The binder covered a largely helical surface of the target, a MarR-type helix-turn-helix domain protein. Aromatic and aliphatic side chains lined much of this surface, with charged residues around them and a short loop at one side. All structures and outcomes described here came from computation, and none was measured in an experiment.

Target sequence: MNGRNFKGKVRYLSNRNKLTHELELAFRQTFRRMKKELNAVLGETTNRSEFIFLQQLYTRGPLKVSALSAEFEVSASHITHVTDRLVQKNWVRRQRSQKDKRVVELQITEEGNQAFLQMEEKQNEYFRRKFDPLSDQEIKILLNLIQKLNA

Starting binder sequence: MSVRRLLNAFRNFFKNFRKAIRAARRLLRRNNGPNSDAAEALLRALDEEAMDDFEDFQLFFQFFKSLQRRLQ

Backbone model:
Amino acid sequence: MNGRNFKGKVRYLSNRNKLTHELELAFRQTFRRMKKELNAVLGETTNRSEFIFLQQLYTRGPLKVSALSAEFEVSASHITHVTDRLVQKNWVRRQRSQKDKRVVELQITEEGNQAFLQMEEKQNEYFRRKFDPLSDQEIKILLNLIQKLNA
Amino acid sequence: MSVRRLLNAFRNFFKNFRKAIRAARRLLRRNNGPNSDAAEALLRALDEEAMDDFEDFQLFFQFFKSLQRRLQ
């Protein structure tokens, strides 16, 4: 930019900074709203911690407390607290590992499987509704813009 | 760009955040000694922060997967 066009360059940078700030705010507000709305959709049957624990057991099979503690970066005490609630609901059971009978593993039950699948469908329905106002073309634009940010 | 590249970038961010959580726990234990009621309260708060951050990662992951699925 040469010095004779400095006033135009300053206005352009100011407008871009304003738009960037508005975009950042819009992202933060949208993400916070989605978090609140999804928590409400799931909150009558369970909380998101319980849902995420079930998801791990559903996808990975039986796991030790230490594996969950490492995955979530939380204390074993926290894992035990959440799993005690899941055991009380009969969604998880504790059982001895077939590989090493001295080891106790957490396993999702059939009732837990059904509860997880129902919660997963509620999450899928939430996102379907969330994206309904967008056309396919608008979704393609959004995905393309996100890809450019990660290039 | 594939969803795989986006998820890898987010996974790397999460990995760095996990390192920060571990460092904070080590610092709290060093500075407050074992069996401090204040240290235990702060460690419980870190557990809740770590769990909340993992929940945010899963929400972000599902958001982008749901967008991609809509176009298939």

The 72-residue binder had two helices, the second of which supplied most of the interface. Each variant was made by substitution in the best binder so far, called the parent sequence, and compared with it.

## Variant 1

Asp47Tyr, Phe54Tyr and Phe64Met all altered the second helix. Asp47 had hydrogen-bonded to the target's Ser75 and rested against its Val74 and His78. Phe54 had touched target Ile52 and Phe72, and Phe64 target Ile146.

Computed binding went down, and the variant was set aside. No reliable complex was predicted, so the loss could not be traced to any one substitution.

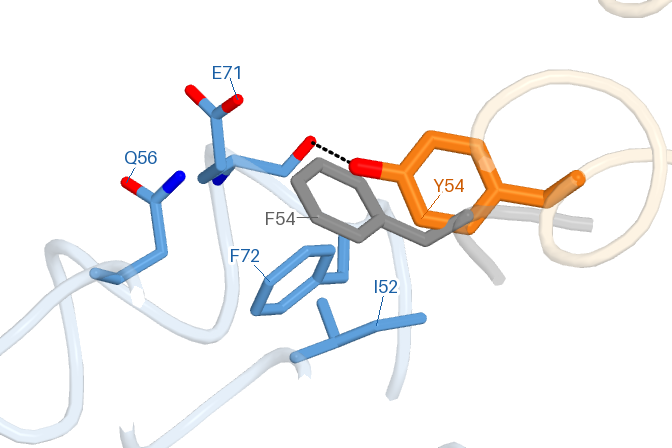
Phe54Tyr is shown near target Ile52, Gln56, Glu71 and Phe72, with the old side chain gray, the new one orange and target residues blue, as in the other close-ups. Here and below, any dashes link polar atoms that lie close in one sampled model; only those that persist from model to model count as bonds in the text.

## Variant 2

Leu6Ile changed a first-helix residue that lay against the target's Ile146 and Asn150. Leu42Ala shortened a second-helix residue with no lasting target contact.

Predicted binding went up, and both were kept. Ile6 still met target Ile146 but exchanged Asn150 for Gln147, while binder Gln62 gained a hydrogen bond to target Gln123. The branched isoleucine may have fitted better, though it was not tested alone.

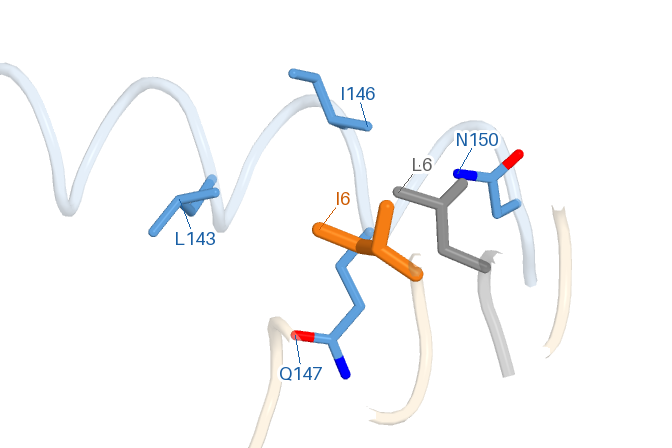
Leu6Ile is shown beside target Leu143, Ile146, Gln147 and Asn150.

## Variant 3

Asp47Ile was paired with Arg70Gly. Asp47 had held the target loop at Ser75, while Arg70 had formed a salt bridge with target Asp132 and leaned on Phe131 and Ile139.

The variant scored far below the parent sequence, with no dependable binding pose. Neither new side chain could form the old polar bonds, and glycine may also have loosened the helix.

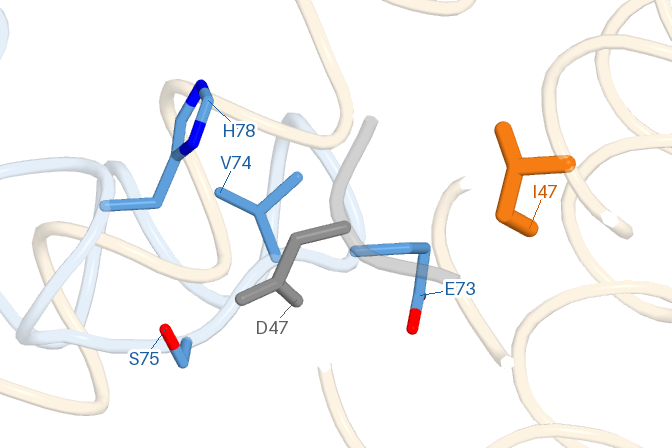
Asp47Ile is overlaid on the earlier design's pose, near target Glu73, Val74, Ser75 and His78.

## Variant 4

Ser2Asn altered a loop residue that grazed the target's Gln147. Arg25Thr replaced a first-helix arginine hydrogen-bonded to the backbone of target Glu73.

Computed binding fell. Asn2 only brushed target Asn150, and Thr25 made no steady contact, probably being too short. Binder Arg22 took over the backbone bond and Lys15 reached target Glu73, but binder Arg18 lost contacts with target Ala70 and Glu73.

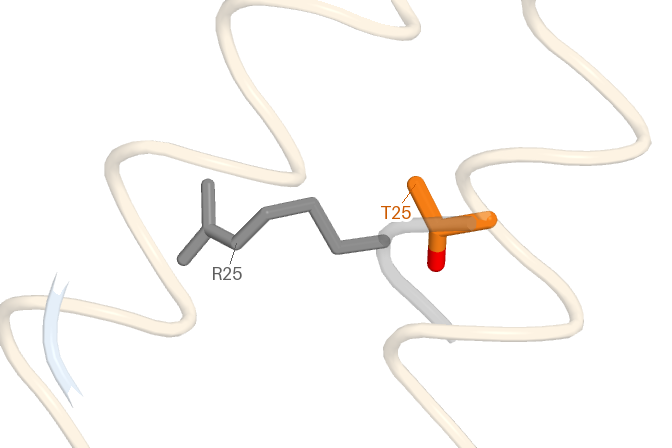
Arg25Thr is shown with the old binder overlaid on the new pose and no target residue close enough to draw.

## Variant 5

This variant combined Leu28Val, Asp52Glu and Phe54Tyr. In the parent sequence, neither Leu28 nor Asp52 touched the target consistently, while Phe54 sat against its Ile52, Glu71 and Phe72.

It scored above the parent sequence and replaced it. Tyr54 kept the ring contacts and added hydrogen bonds to target Gln56 and Glu71, and the longer Glu52 formed a salt bridge with target Lys35. Val28 stayed off the interface, and binder Gln62 lost its bond to target Gln123. Either polar gain could have helped, which suggested that the trouble in variant 1 lay at position 47 or 64.

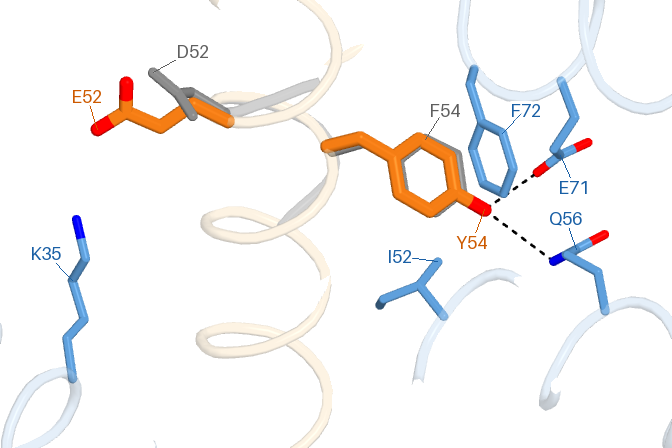
Phe54Tyr and Asp52Glu are shown with target Lys35, Ile52, Gln56, Glu71 and Phe72.

## Variant 6

Phe13Glu and Phe60Lys exchanged aromatic rings for charges. Phe13, in the first helix, had no regular target partner, whereas Phe60 had rested on the target's Phe27 and Phe31.

Predicted binding rose, and both substitutions were carried forward. Lys60 retained only the contact with target Phe31, and Glu13 made none. The contacts did not explain the gain, although a more polar binder surface may have contributed.

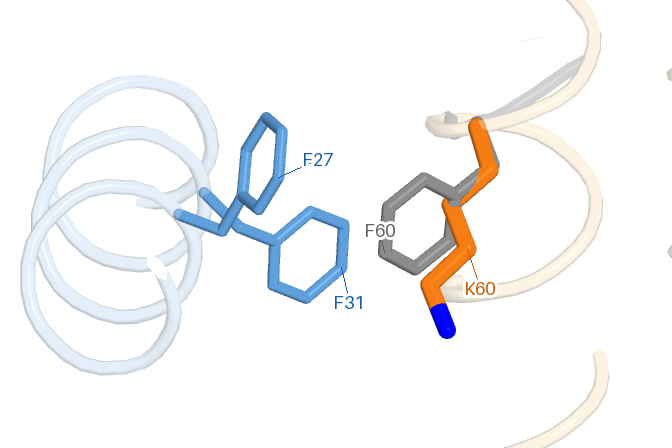
Phe60Lys is shown next to target Phe27 and Phe31.

## Variant 7

Ala50Gly and Glu55Pro fell within the second helix. Ala50 had touched the target's Glu73, and Glu55 had hydrogen-bonded to its Ser49 while lying along Arg48 and Ile52.

Computed binding dropped sharply, and the complex could not be modelled with confidence. Glycine is flexible and proline lacks the backbone hydrogen a helix needs, so the binding helix itself may have been disrupted.

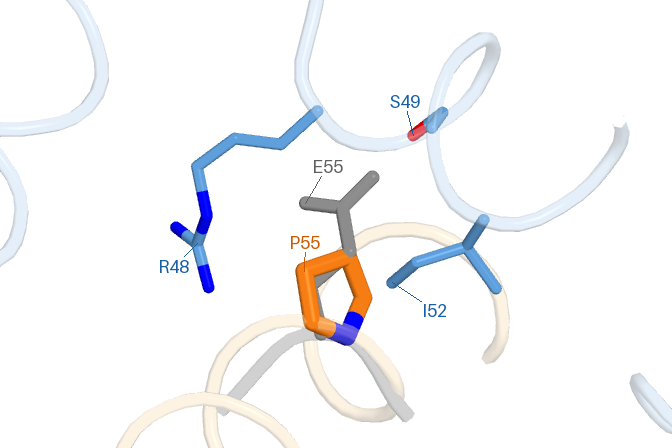
Glu55Pro is shown with target Arg48, Ser49 and Ile52.

## Variant 8

Glu55Gln removed the charge from the residue bonded to the target's Ser49, and Lys60Ala trimmed the side chain touching its Phe31.

Predicted binding was essentially unchanged, and the parent sequence stayed. Gln55 still hydrogen-bonded to target Ser49 and lay against Arg48 and Ile52, while Ala60 scarcely reached Phe31. Position 55 apparently could do without its charge, and position 60 without a long side chain.

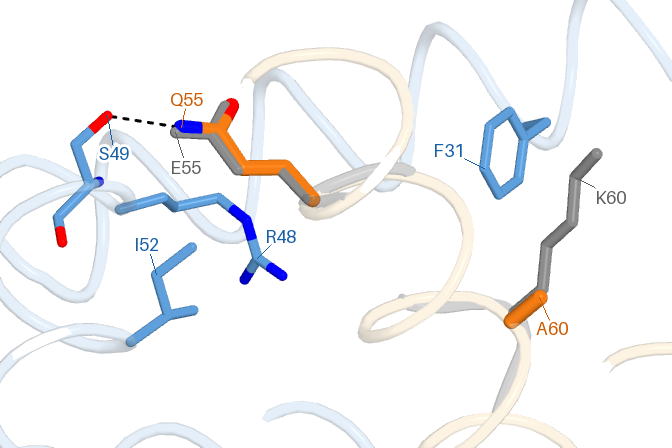
Glu55Gln and Lys60Ala are shown with target Phe31, Arg48, Ser49 and Ile52.

## Variant 9

Asp47Trp, Phe64Val and Arg69Gln came together. Asp47 had bonded to the target's Ser75, Phe64 had covered its Ile146, and Arg69 had only skimmed its Asn124.

This variant scored far below the parent sequence and had no trustworthy pose. Tryptophan may have crowded the target loop without replacing the aspartate's bonds, and valine may have left a gap at position 64.

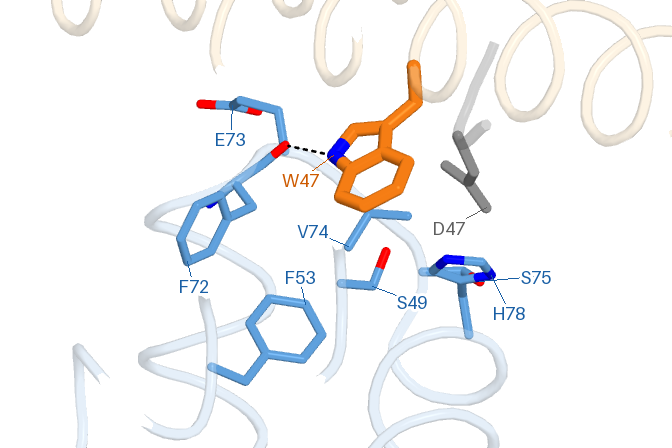
Asp47Trp is shown among target Ser49, Phe53, Phe72, Glu73, Val74, Ser75 and His78.

## Variant 10

Arg18Lys accompanied Asp47Tyr and Phe63Tyr. Arg18 had formed a salt bridge with the target's Glu73 and hydrogen bonds to the backbone of its Ala70 and Glu71. Asp47 had engaged target Ser75, and Phe63 had nestled against target Met34, Phe127 and Phe131.

Computed binding went down steeply, leaving the binder's placement uncertain. Each change was a plausible cause: lysine offers fewer hydrogen bonds than arginine, Tyr47 was bulky, and Tyr63 brought a hydroxyl to a nonpolar patch.

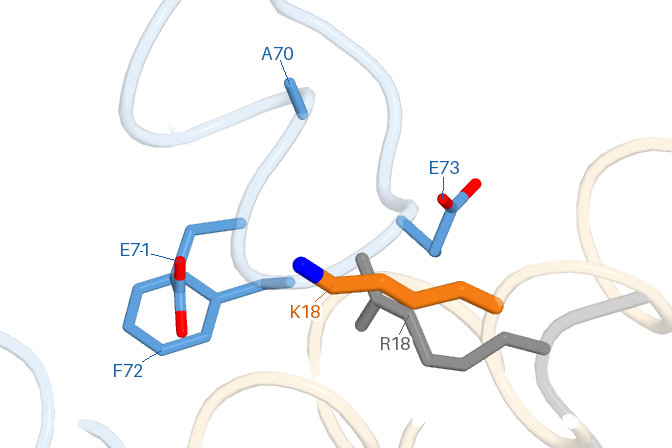
Arg18Lys is overlaid on the earlier design's pose, beside target Ala70, Glu71, Phe72 and Glu73.

## Variant 11

Phe63Arg changed the ring lying against the target's Met34, Phe127 and Phe131. Arg70Leu changed a residue that bonded to target Asp132 and the Arg128 backbone and touched Phe131 and Ile139.

The result scored far below the parent sequence, again without a credible complex. Placing a charge among hydrophobic residues was probably costly, and leucine could not supply the arginine's polar bonds.

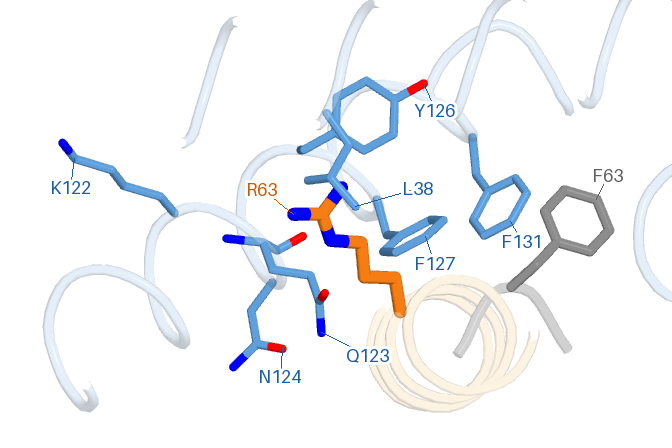
Phe63Arg is overlaid on the earlier design's pose, near target Leu38, Tyr126, Phe127 and Phe131.

## Variant 12

Met1Val altered the binder's N-terminus, while Leu27Arg and Asn32Gly altered its first helix. None of the old residues had a persistent target contact in the parent sequence.

Predicted binding went up, and all three were retained. Val1 settled against target Leu143 and Asn144, and binder Ala9 reached target Asn150. Arg27 and Gly32 remained off the interface. Closer packing at the N-terminus was a possible reason, though not an isolated one.

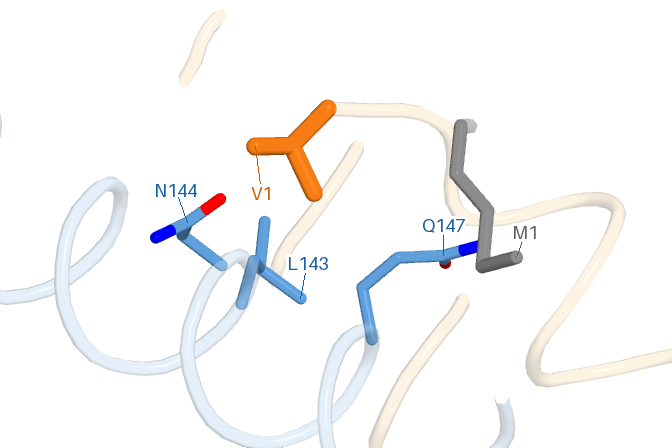
Met1Val is shown with the old binder overlaid on the new pose, near target Leu143, Asn144 and Gln147.

## Variant 13

Arg18Leu replaced the arginine bonded to the target's Ala70, Glu71 and Glu73. Gln58Asp changed a second-helix residue touching target Ile52.

The variant scored below the parent sequence. Asp58 kept its contact and added a salt bridge to target Arg48, but Leu18 merely rested on target Glu73, from which binder Ala50 withdrew. Losing the arginine's bonds seemed to outweigh the new ion pair.

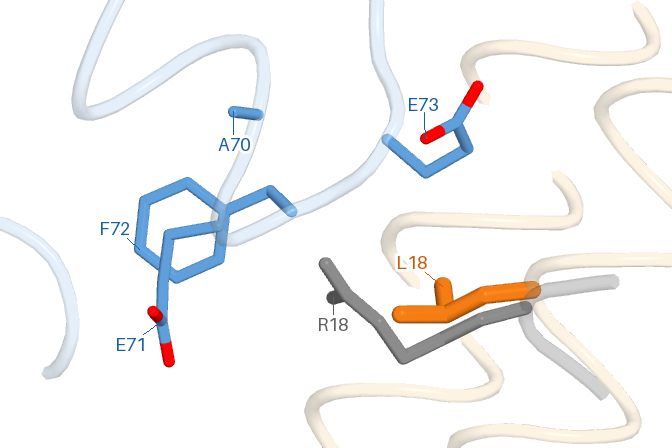
Arg18Leu is shown beside target Ala70, Glu71, Phe72 and Glu73.

## Variant 14

Arg18Ile, Asp47Asn and Arg70Tyr changed three charged residues. Arg18 had paired with the target's Glu73, Asp47 had bonded to its Ser75, and Arg70 had paired with its Asp132.

Computed binding declined. Asn47 preserved the hydrogen bonds to target Ser75. Binder Ile18 and Ile21 lay against target Glu73, and Tyr70 against target Phe131 and Ile139, but the salt bridges of both arginines were gone. Their loss seemed a likelier cause than the conservative change at position 47.

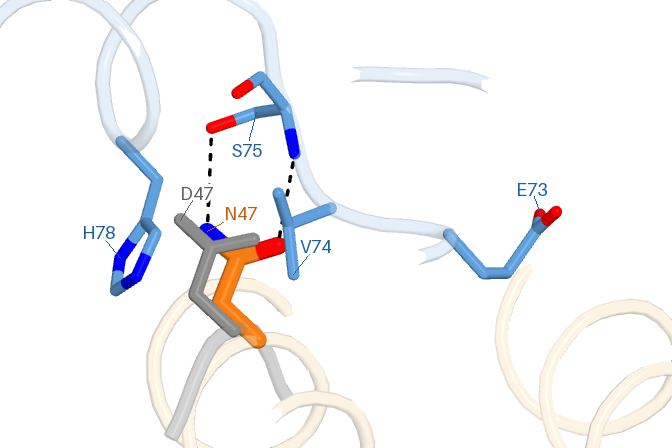
Asp47Asn is shown with target Glu73, Val74, Ser75 and His78.

## Variant 15

Leu59Gly and Phe64Asn replaced hydrophobic residues of the second helix. Leu59 had touched the target's Phe31, Lys35 and Phe127, and Phe64 its Leu143 and Ile146.

Predicted binding fell a long way, and no convincing pose emerged. Glycine may have weakened the helix, while the small, polar asparagine probably could not cover the target's aliphatic side chains.

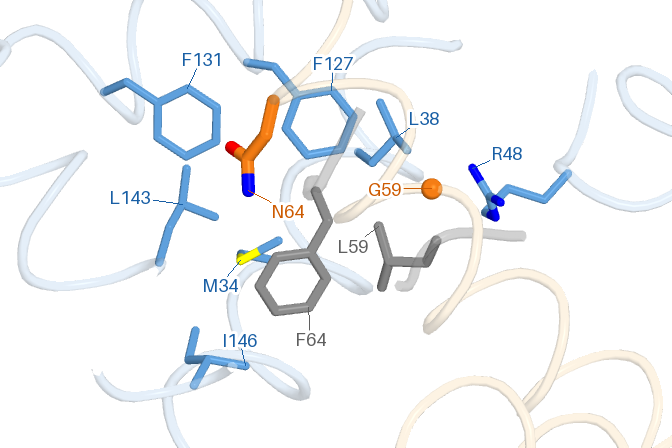
Leu59Gly and Phe64Asn are overlaid on the earlier design's pose, with target Met34, Leu38, Arg48, Phe127, Phe131, Leu143 and Ile146.

## Variant 16

Ala50Phe enlarged the residue next to the target's Glu73, and Phe64Ala removed the ring from its Leu143 and Ile146.

The pair scored far below the parent sequence and gave no reliable complex. Phe50 may have crowded the target loop. Every variant lacking Phe64 had lost its pose, which implicated the ring, although other substitutions were always present.

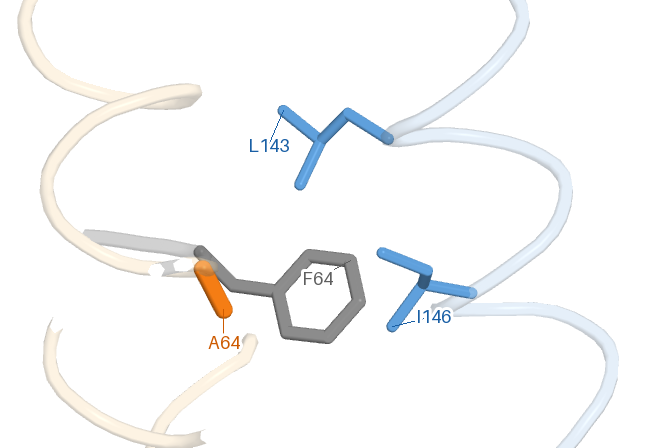
Phe64Ala is shown beside target Leu143 and Ile146.

## Variant 17

Arg4Glu reversed a charge in the first helix, and Phe61Lys introduced one in the second. Neither old residue had touched the target steadily.

Computed binding went up, making this the parent sequence. The new residues also stayed clear of the target. Binder Leu59 gained contact with target Met34, while binder Arg18 lost its bond to target Ala70, and binder Arg22 and Ala50 ceased to pack against target Glu73. These shifts offered no clear explanation.

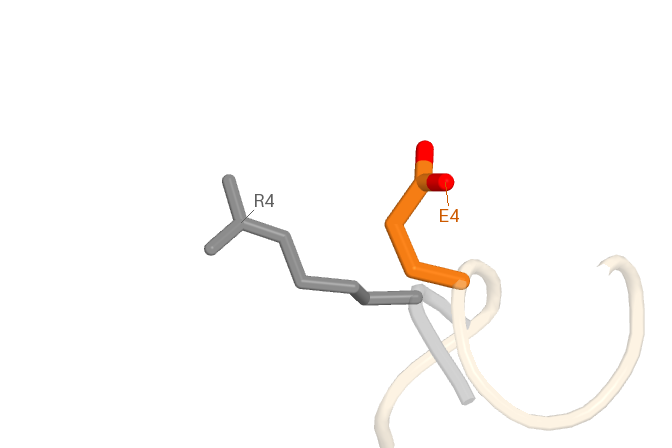
Arg4Glu is shown with no target residue close enough to draw.

## Variant 18

Arg22Lys changed a salt-bridge partner of the target's Glu73. Leu59Asp changed the residue lying against its Met34, Lys35 and Phe127.

Predicted binding held about level, and neither was adopted. Lys22 hardly touched target Glu73, while Asp59 met target Leu38 and formed a salt bridge with Arg48. Binder Met51 gained contact with target Phe53, but binder Glu55 and Ser66 drew away from target Ile52 and Phe131, respectively. The new ion pair may have offset the losses.

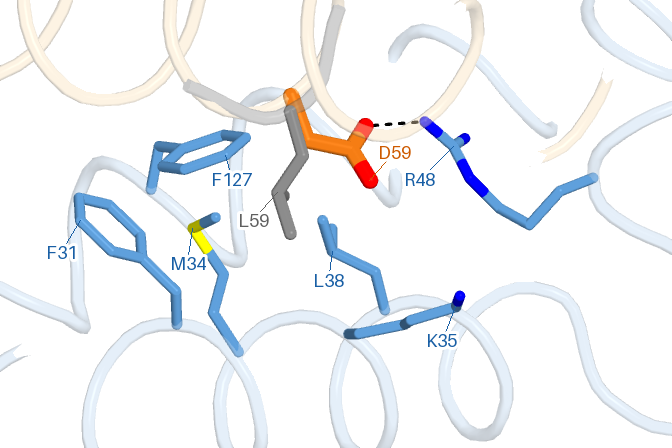
Leu59Asp is shown among target Phe31, Met34, Lys35, Leu38, Arg48 and Phe127.

## Variant 19

Val1Met restored the original first residue in place of a valine touching the target's Leu143. Asn35Asp altered a binder loop residue with no stable target contact.

This variant scored below the parent sequence. Met1 touched target Asn144 instead of Leu143, and Asp35 made no steady contact. As in variant 12, valine appeared to suit position 1 better, though an effect of Asp35 could not be excluded.

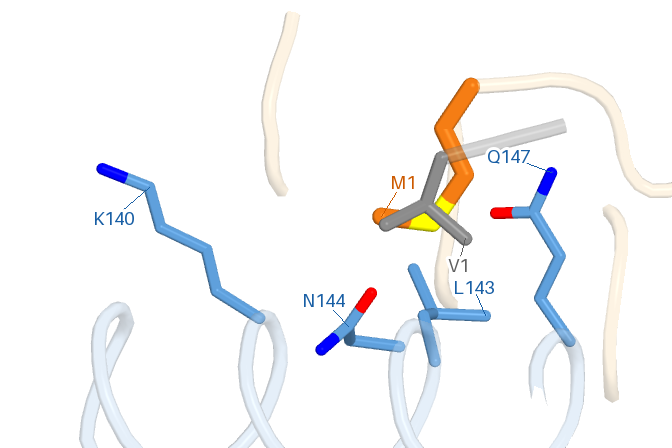
Val1Met is shown near target Lys140, Leu143, Asn144 and Gln147.

## The resulting design

Variant 17 was the best overall, with a confidently modelled interface and predicted binding far above that of the start. It carried Met1Val, Arg4Glu, Leu6Ile, Phe13Glu, Leu27Arg, Leu28Val, Asn32Gly, Leu42Ala, Asp52Glu, Phe54Tyr, Phe60Lys and Phe61Lys.

Final binder sequence: VSVERILNAFRNEFKNFRKAIRAARRRVRRNGGPNSDAAEAALRALDEEAMEDYEDFQLKKQFFKSLQRRLQ

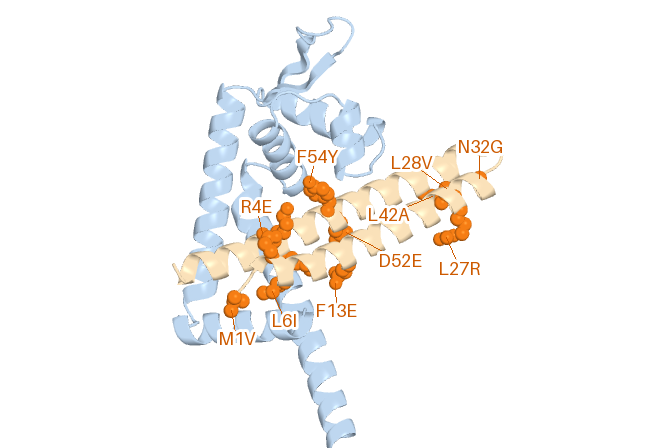
The whole final complex is shown with the target pale blue, the binder pale orange and side chains that differ from the start as orange spheres.

## What the predictions favored

Because substitutions always came in groups, preferences at single positions remained inferences. The predictions favored large nonpolar side chains along the binder's second helix: Phe63 against target Met34, Phe127 and Phe131, and Phe64 against target Phe31 and Ile146. Binder Met51, Leu67 and Leu71 added further packing but were never varied. Near the N-terminus, the branched Val1 and Ile6 suited target Leu143 and Ile146.

Around this core, the predictions favored specific polar partners. Binder arginines at 18, 22 and 25 engaged target Glu73, with the best support for Arg18, and binder Arg70 paired with target Asp132. Position 47 called for a small hydrogen-bonding side chain, preferably aspartate, at target Ser75. Binder Glu52 reached target Lys35, Tyr54 bonded to target Gln56 and Glu71, and glutamate or glutamine at 55 served target Ser49. Position 59 accepted leucine or aspartate, and position 60 lysine or alanine. Charged residues in place of the binder's Phe13, Leu27 and Phe61, which lacked steady target contacts, accompanied predicted gains.

The changes to avoid, on these predictions, were bulky or hydrophobic residues at 47, a large ring at 50, replacement of Phe63, Phe64, Arg18 or Arg70, and glycine or proline along the binding face of the second helix.